The target was large ribosomal subunit protein uL18, a component of the ribosome. The site combined a strand surface, including F34, Y41 and Q43, with neighboring loops, including S36 to H39 and T58 to T68. Both the structures and the outcomes described here were computed, and none came from an assay.

Target sequence: MITKVDRNAVRKKRHARIRKKIFGTTERPRLSVFRSNKHIYAQIIDDTKSATIVSASTLDKEFGLDSTNNIEAAKKVGELVAKRALEKGIKQVVFDRGGYLYHGRVKALADAAREAGLEF

Starting binder, a helical miniprotein of 89 residues: SERERLERRKRYLIRRIEELIRELEELVRKAESEEDERNARRYRNMLRMMYNALTEIKAMDFEYLKKRVKRVEEAVEEAEELIRRARSQ

In silico complex, binder last:
Amino acid sequence: MITKVDRNAVRKKRHARIRKKIFGTTERPRLSVFRSNKHIYAQIIDDTKSATIVSASTLDKEFGLDSTNNIEAAKKVGELVAKRALEKGIKQVVFDRGGYLYHGRVKALADAAREAGLEF
Amino acid sequence: SERERLERRKRYLIRRIEELIRELEELVRKAESEEDERNARRYRNMLRMMYNALTEIKAMDFEYLKKRVKRVEEAVEEAEELIRRARSQ
């Protein structure tokens, strides 16, 4: 007799298949990007501690640019977050594009962070 | 005075951000309990941004506040919109 596959169990297993979520450790924390309509935010997060280690955003005093929602703004935020991470001895991160496409402002932020010395 | 008016805006924004943080914490807990990871991530990201905004506005002196308070207001408005959408679902 041919074994019968329980289709409900198969559907539950596929439905419960957990998408691997990007996780930052103390040694390689997560560089998280969040874009709003008017602002750009980056954080470096140690997920084992649920703690933000450093952050940078278009709200920062050191940001300095007039425009907050373009490629130049994204580059500046990437540079700032990377500089702050390096000052704390963090060189390696895992990049979390936050569900955004790796393009435009997200790519510009990541590229600037790499150029400033972060590895990912 | 002009300085007093701006300091009142600063105190208002600090209080408002603190309120939004509490609301976002509730949304995070709810999304996590429902295993809604996409929304939990969105709410956690906004929560962290509100803590950043809180830190920045508390540190703003009068001259910087005068120049930049609109940016904090914009961040607050974006958090409010996220919460509004979350509650209409």

Each mutant was compared with the parent sequence, meaning the best design up to that point. Edited positions always belong to the binder.

The first edit was E to L at position 74, in helix 3. The glutamate had formed a salt bridge with target K38 and a hydrogen bond with H39. Predicted binding was weaker, and no reliable pose emerged. Leucine can make neither interaction and probably suited this polar loop poorly.

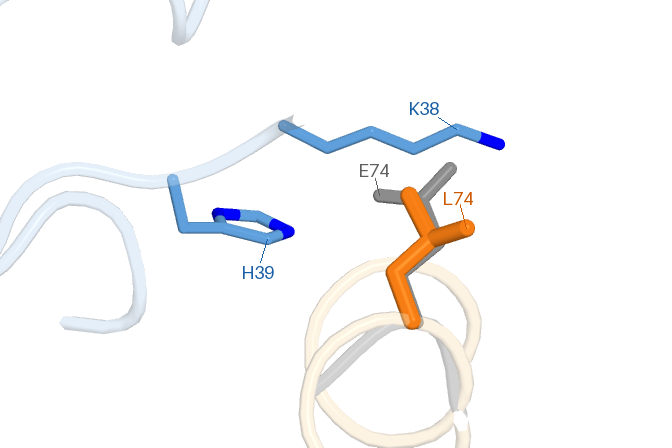
E to L at position 74, overlaid on the parent pose near K38 and H39, with the old side chain gray, the new one orange and target residues blue. Each close-up shows one of several predicted models, with close polar atoms joined by dashes; some don't hold up in repeat predictions, and the text doesn't count them.

The next mutant combined Y to K at position 64 with R to K at position 71, both in helix 3. Y64 had hydrogen-bonded to the backbone of target D60 and K61. R71 had lain against target H39 and T68, bonding to the backbone of T58, L65 and D66. The mutant scored below the parent sequence, with its placement uncertain. Lysine lacks arginine's branched hydrogen-bonding head, but neither edit could be blamed individually.

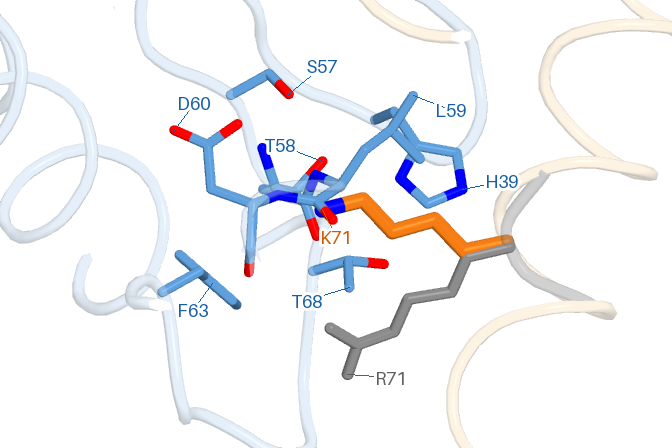
R to K at position 71, overlaid on the parent pose near target H39, T58 and T68.

R to H at position 71 changed that same loop-binding arginine alone. Predicted affinity decreased, and the model found no dependable pose. Histidine was probably too short to reach the target's backbone oxygens.

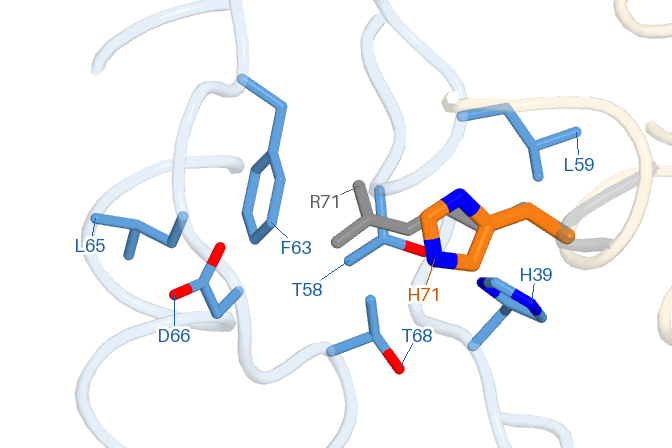
R to H at position 71, overlaid on the parent pose near target H39, L65 and D66.

In helix 2, N to I at position 45 replaced an asparagine resting on target F34. This mutant scored below the parent sequence and could not be placed with confidence. Although isoleucine is hydrophobic, it branches close to the backbone and may have crowded the aromatic ring.

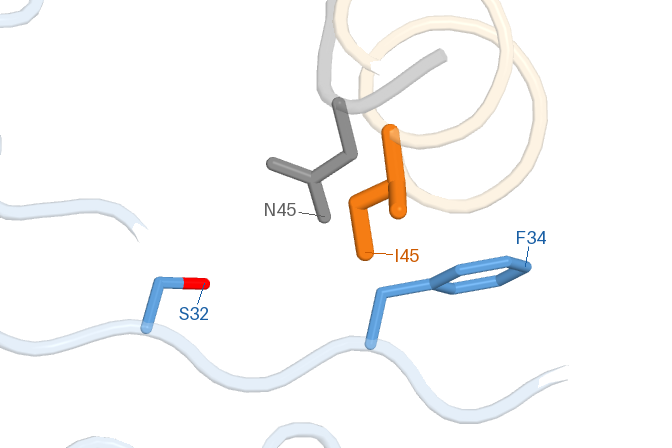
N to I at position 45, beside target S32 and F34.

N to A at position 52, in helix 2, came together with E to D at position 78, in helix 3. N52 had hydrogen-bonded to target S55 and S57, and E78 to S36 and the backbone of N37 and K38. Predicted binding was stronger, and both edits entered the parent sequence. A52 made no consistent contact, while D78 kept bonds to target S36 and K38 and nestled against that loop. Shorter side chains may have eased the fit, though the credit could not be divided.

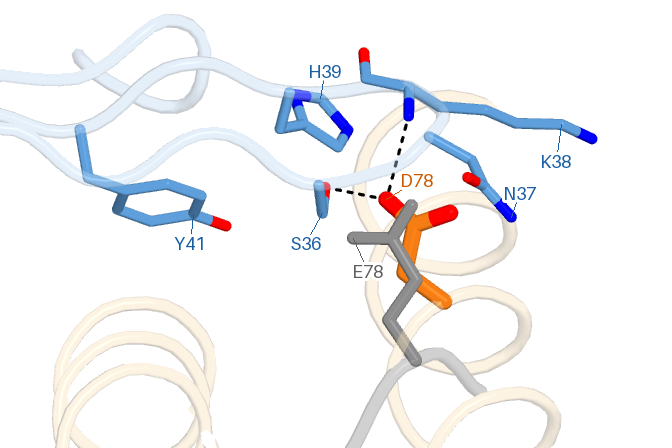
E to D at position 78, beside target S36, N37 and K38.

R to L at position 48 replaced a helix 2 arginine that lay against target Q43, near the like-charged R30. Predicted affinity decreased. Leucine still touched Q43, while binder D78 lost its bond to the target K38 backbone. Removing a possible charge repulsion had not helped, and the contacts offered no clear explanation.

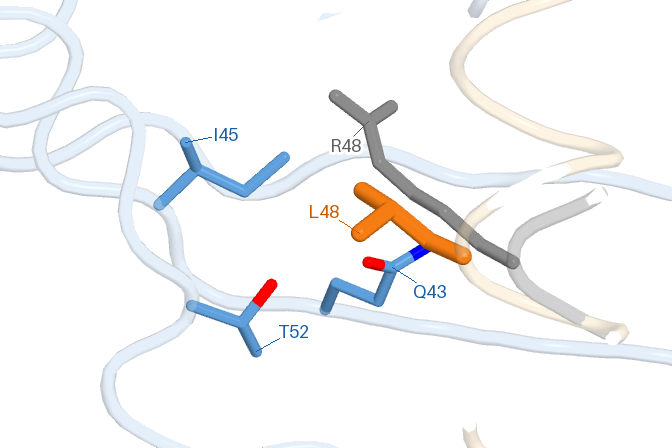
R to L at position 48, beside target Q43, I45 and T52.

N to M at position 45 revisited the asparagine on target F34. Predicted binding was essentially unchanged, so the parent sequence stayed. Methionine spread across target S32, V33, F34, Y41 and Q43. Its unbranched chain could presumably bend where isoleucine could not, but the extra contact brought no benefit.

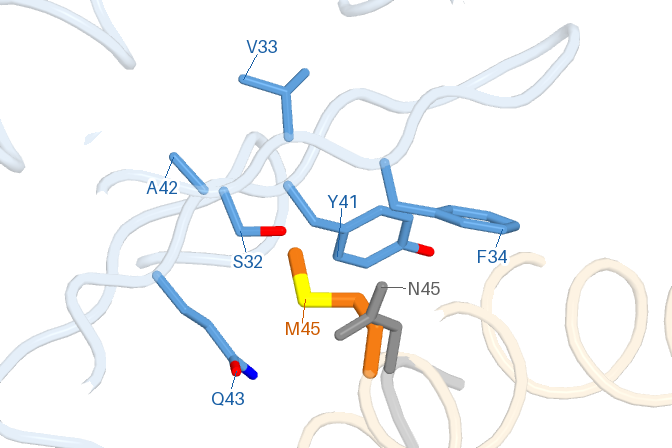
N to M at position 45, among target S32, F34, Y41 and Q43.

Another mutant paired R to M at position 71 with E to W at position 77, in helix 3. R71 had contacted target H39, F63, L65 and T68, and E77 had formed a salt bridge with K38. It scored below the parent sequence and yielded no trustworthy pose. Losing either charged side chain could have been responsible.

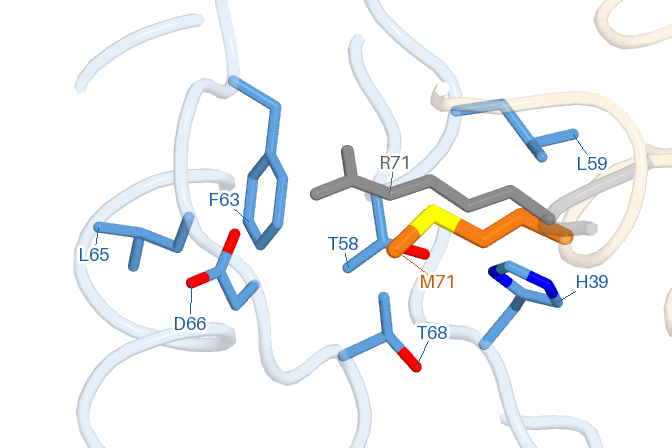
R to M at position 71, near target H39, F63, L65 and T68.

A to E at position 53 changed a helix 2 alanine that only grazed target L59. Predicted binding was weaker, leaving the pose unresolved. A larger, charged group probably sat badly beside the hydrophobic leucine.

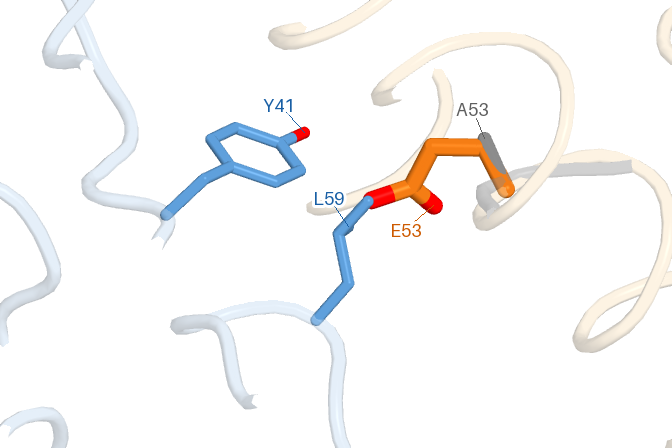
A to E at position 53, overlaid on the parent pose near target Y41 and L59.

M to A at position 49 shortened a helix 2 side chain that leaned on target F34. Predicted affinity increased greatly, and this mutant became the parent sequence. Alanine touched both F34 and Y41, while binder R48 regained contact with target I45 and binder E74 its bond to target H39. The small methyl group probably let the helix settle more comfortably on the aromatic surface.

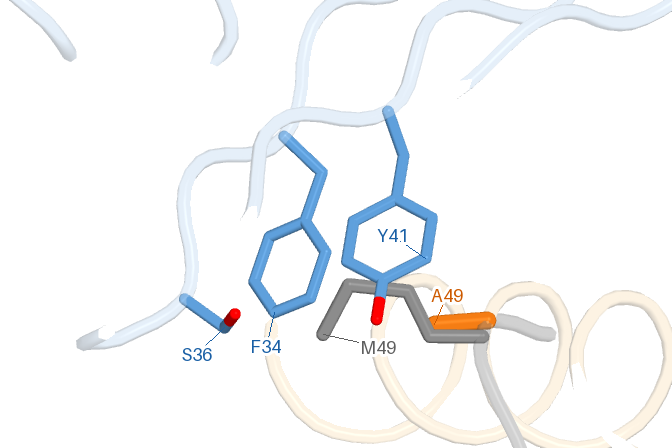
M to A at position 49, beside target F34, S36 and Y41.

N to G at position 45 removed the asparagine side chain that rested on target F34. The mutant scored above the parent sequence and replaced it. Glycine scarcely touched F34, but binder E37 gained a salt bridge with target K21, which also came near the like-charged binder R44. Glycine usually costs helix stability, yet here the freed space may have improved the helix's seating.

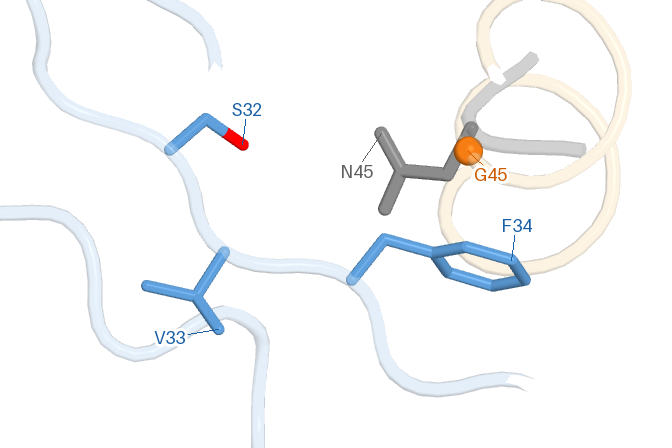
N to G at position 45, beside target S32, V33 and F34.

E to N at position 74 altered the glutamate that now lay against target K38 and hydrogen-bonded to H39. Predicted affinity held steady, and the edit was not kept. Asparagine retained the K38 contact without the H39 bond. Set beside the leucine result on an earlier parent sequence, this suggested that polarity mattered more than charge.

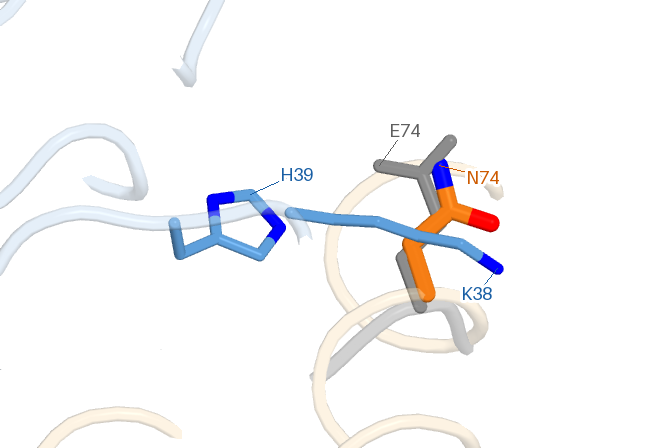
E to N at position 74, beside target K38 and H39.

Y to L at position 64 replaced a tyrosine that by now simply rested against target K61. The mutant scored level with the parent sequence, which was retained. Leucine made the same contact, and binder R68 gained bonds to the backbone of target D60 and F63. The aromatic ring appeared dispensable.

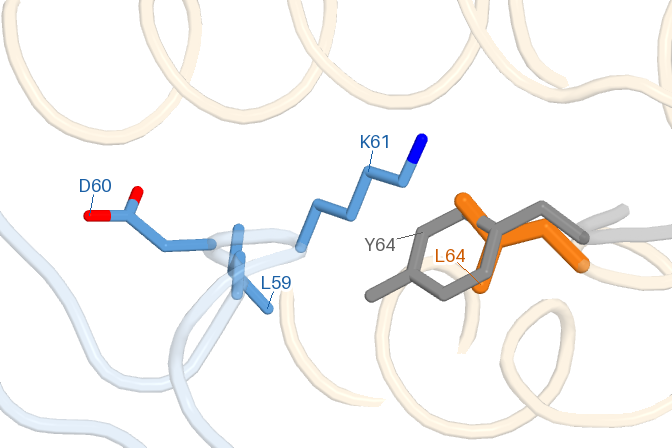
Y to L at position 64, beside target L59, D60 and K61.

E to K at position 37, in helix 2, reversed the charge of the glutamate paired with target K21. Predicted binding hardly moved, and the parent sequence stood. Lysine found no lasting contact. The salt bridge probably contributed little, as is common for pairs exposed to water.

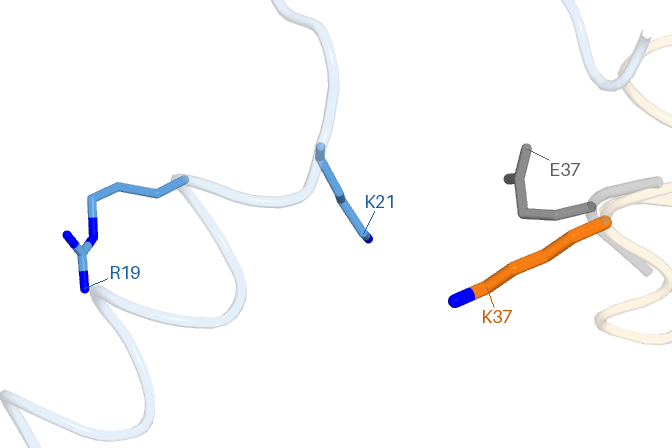
E to K at position 37, near target R19 and K21.

D to E at position 78 restored the original residue in place of the aspartate bonded to target S36, N37 and K38. Predicted affinity was about the same, so aspartate stayed. Glutamate kept those hydrogen bonds, and either acid seemed to serve. This hinted that position 52 had driven the earlier paired gain, although the background had since changed.

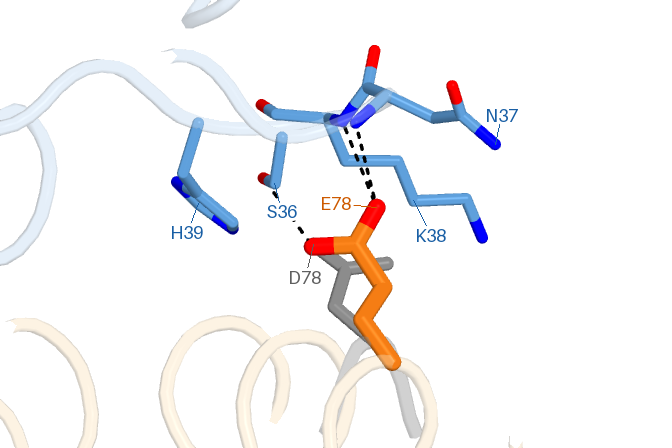
D to E at position 78, beside target S36, N37 and K38.

R to V at position 48 replaced an arginine that now hydrogen-bonded to target Q43 and touched I45. The mutant scored on a par with the parent sequence and was set aside. Valine touched only Q43. Arginine was apparently not essential, but the contacts did not explain why valine was tolerated when leucine, on an earlier parent sequence, was not.

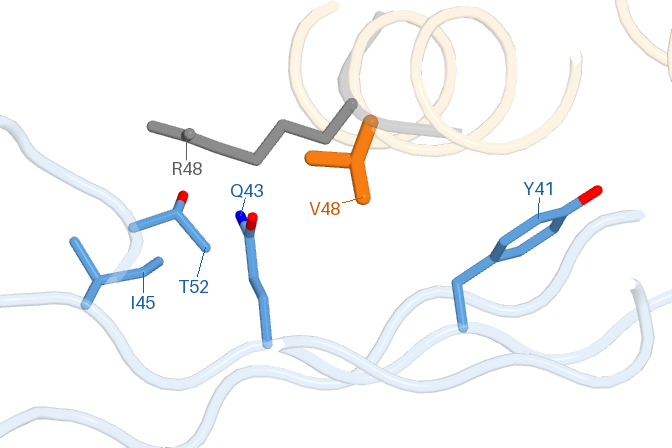
R to V at position 48, beside target Y41, Q43 and I45.

R to M at position 71 was then made alone, removing the arginine that lay against target H39 and T68 and bonded to the backbone of L65 and D66. Predicted binding was far weaker. The binder shifted, putting methionine on target F34 and Y41 and breaking the salt bridge to K21. Methionine's side chain cannot donate hydrogen bonds, so the pose had probably lost an anchor.

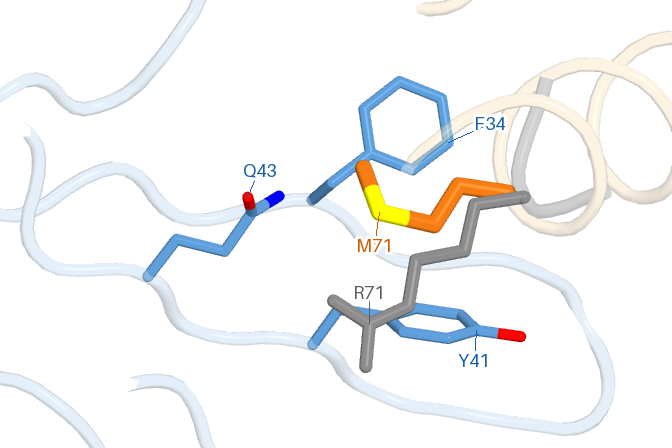
R to M at position 71, with the old binder overlaid on the new pose near target F34, Y41 and Q43.

A to L at position 40 enlarged a helix 2 residue with no persistent target contact. Predicted affinity showed no real change, and the parent sequence remained. Leucine did not engage the target either, probably because the position lay outside the interface.

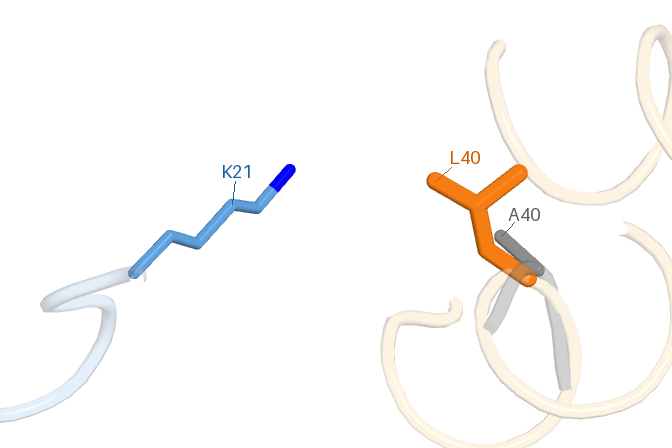
A to L at position 40, near target K21.

The best design overall carried N to G at position 45, M to A at position 49, N to A at position 52 and E to D at position 78. It scored far above the starting binder, with a confidently predicted interface.

Final sequence: SERERLERRKRYLIRRIEELIRELEELVRKAESEEDERNARRYRGMLRAMYAALTEIKAMDFEYLKKRVKRVEEAVEDAEELIRRARSQ

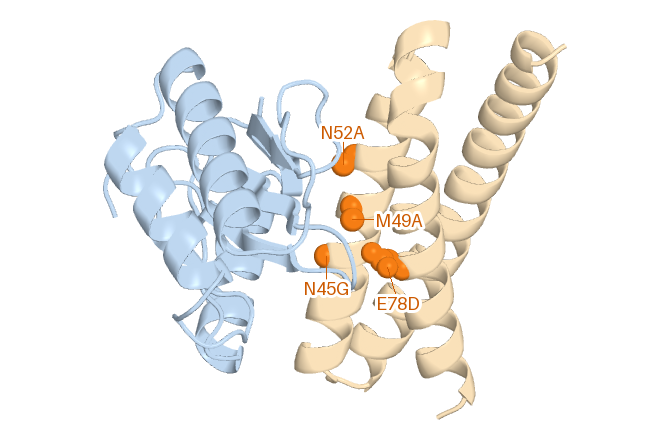
The whole final complex, with the target pale blue, the binder pale orange and side chains that differ from the start as orange spheres.

For this target, the predictions favored small residues on helix 2 facing F34 and Y41: glycine at binder position 45, alanine at 49 and, less certainly, alanine at 52. On helix 3, they favored arginine at 71 to hydrogen-bond to the target's loop backbone, a polar residue at 74 beside target K38 and H39, and either acid at 78 against target S36 to K38. Binder positions 37, 40 and 64 accepted some variation. The predictions argued against replacing binder R71, and against isoleucine at 45, methionine at 49, glutamate at 53 and leucine at 48 or 74.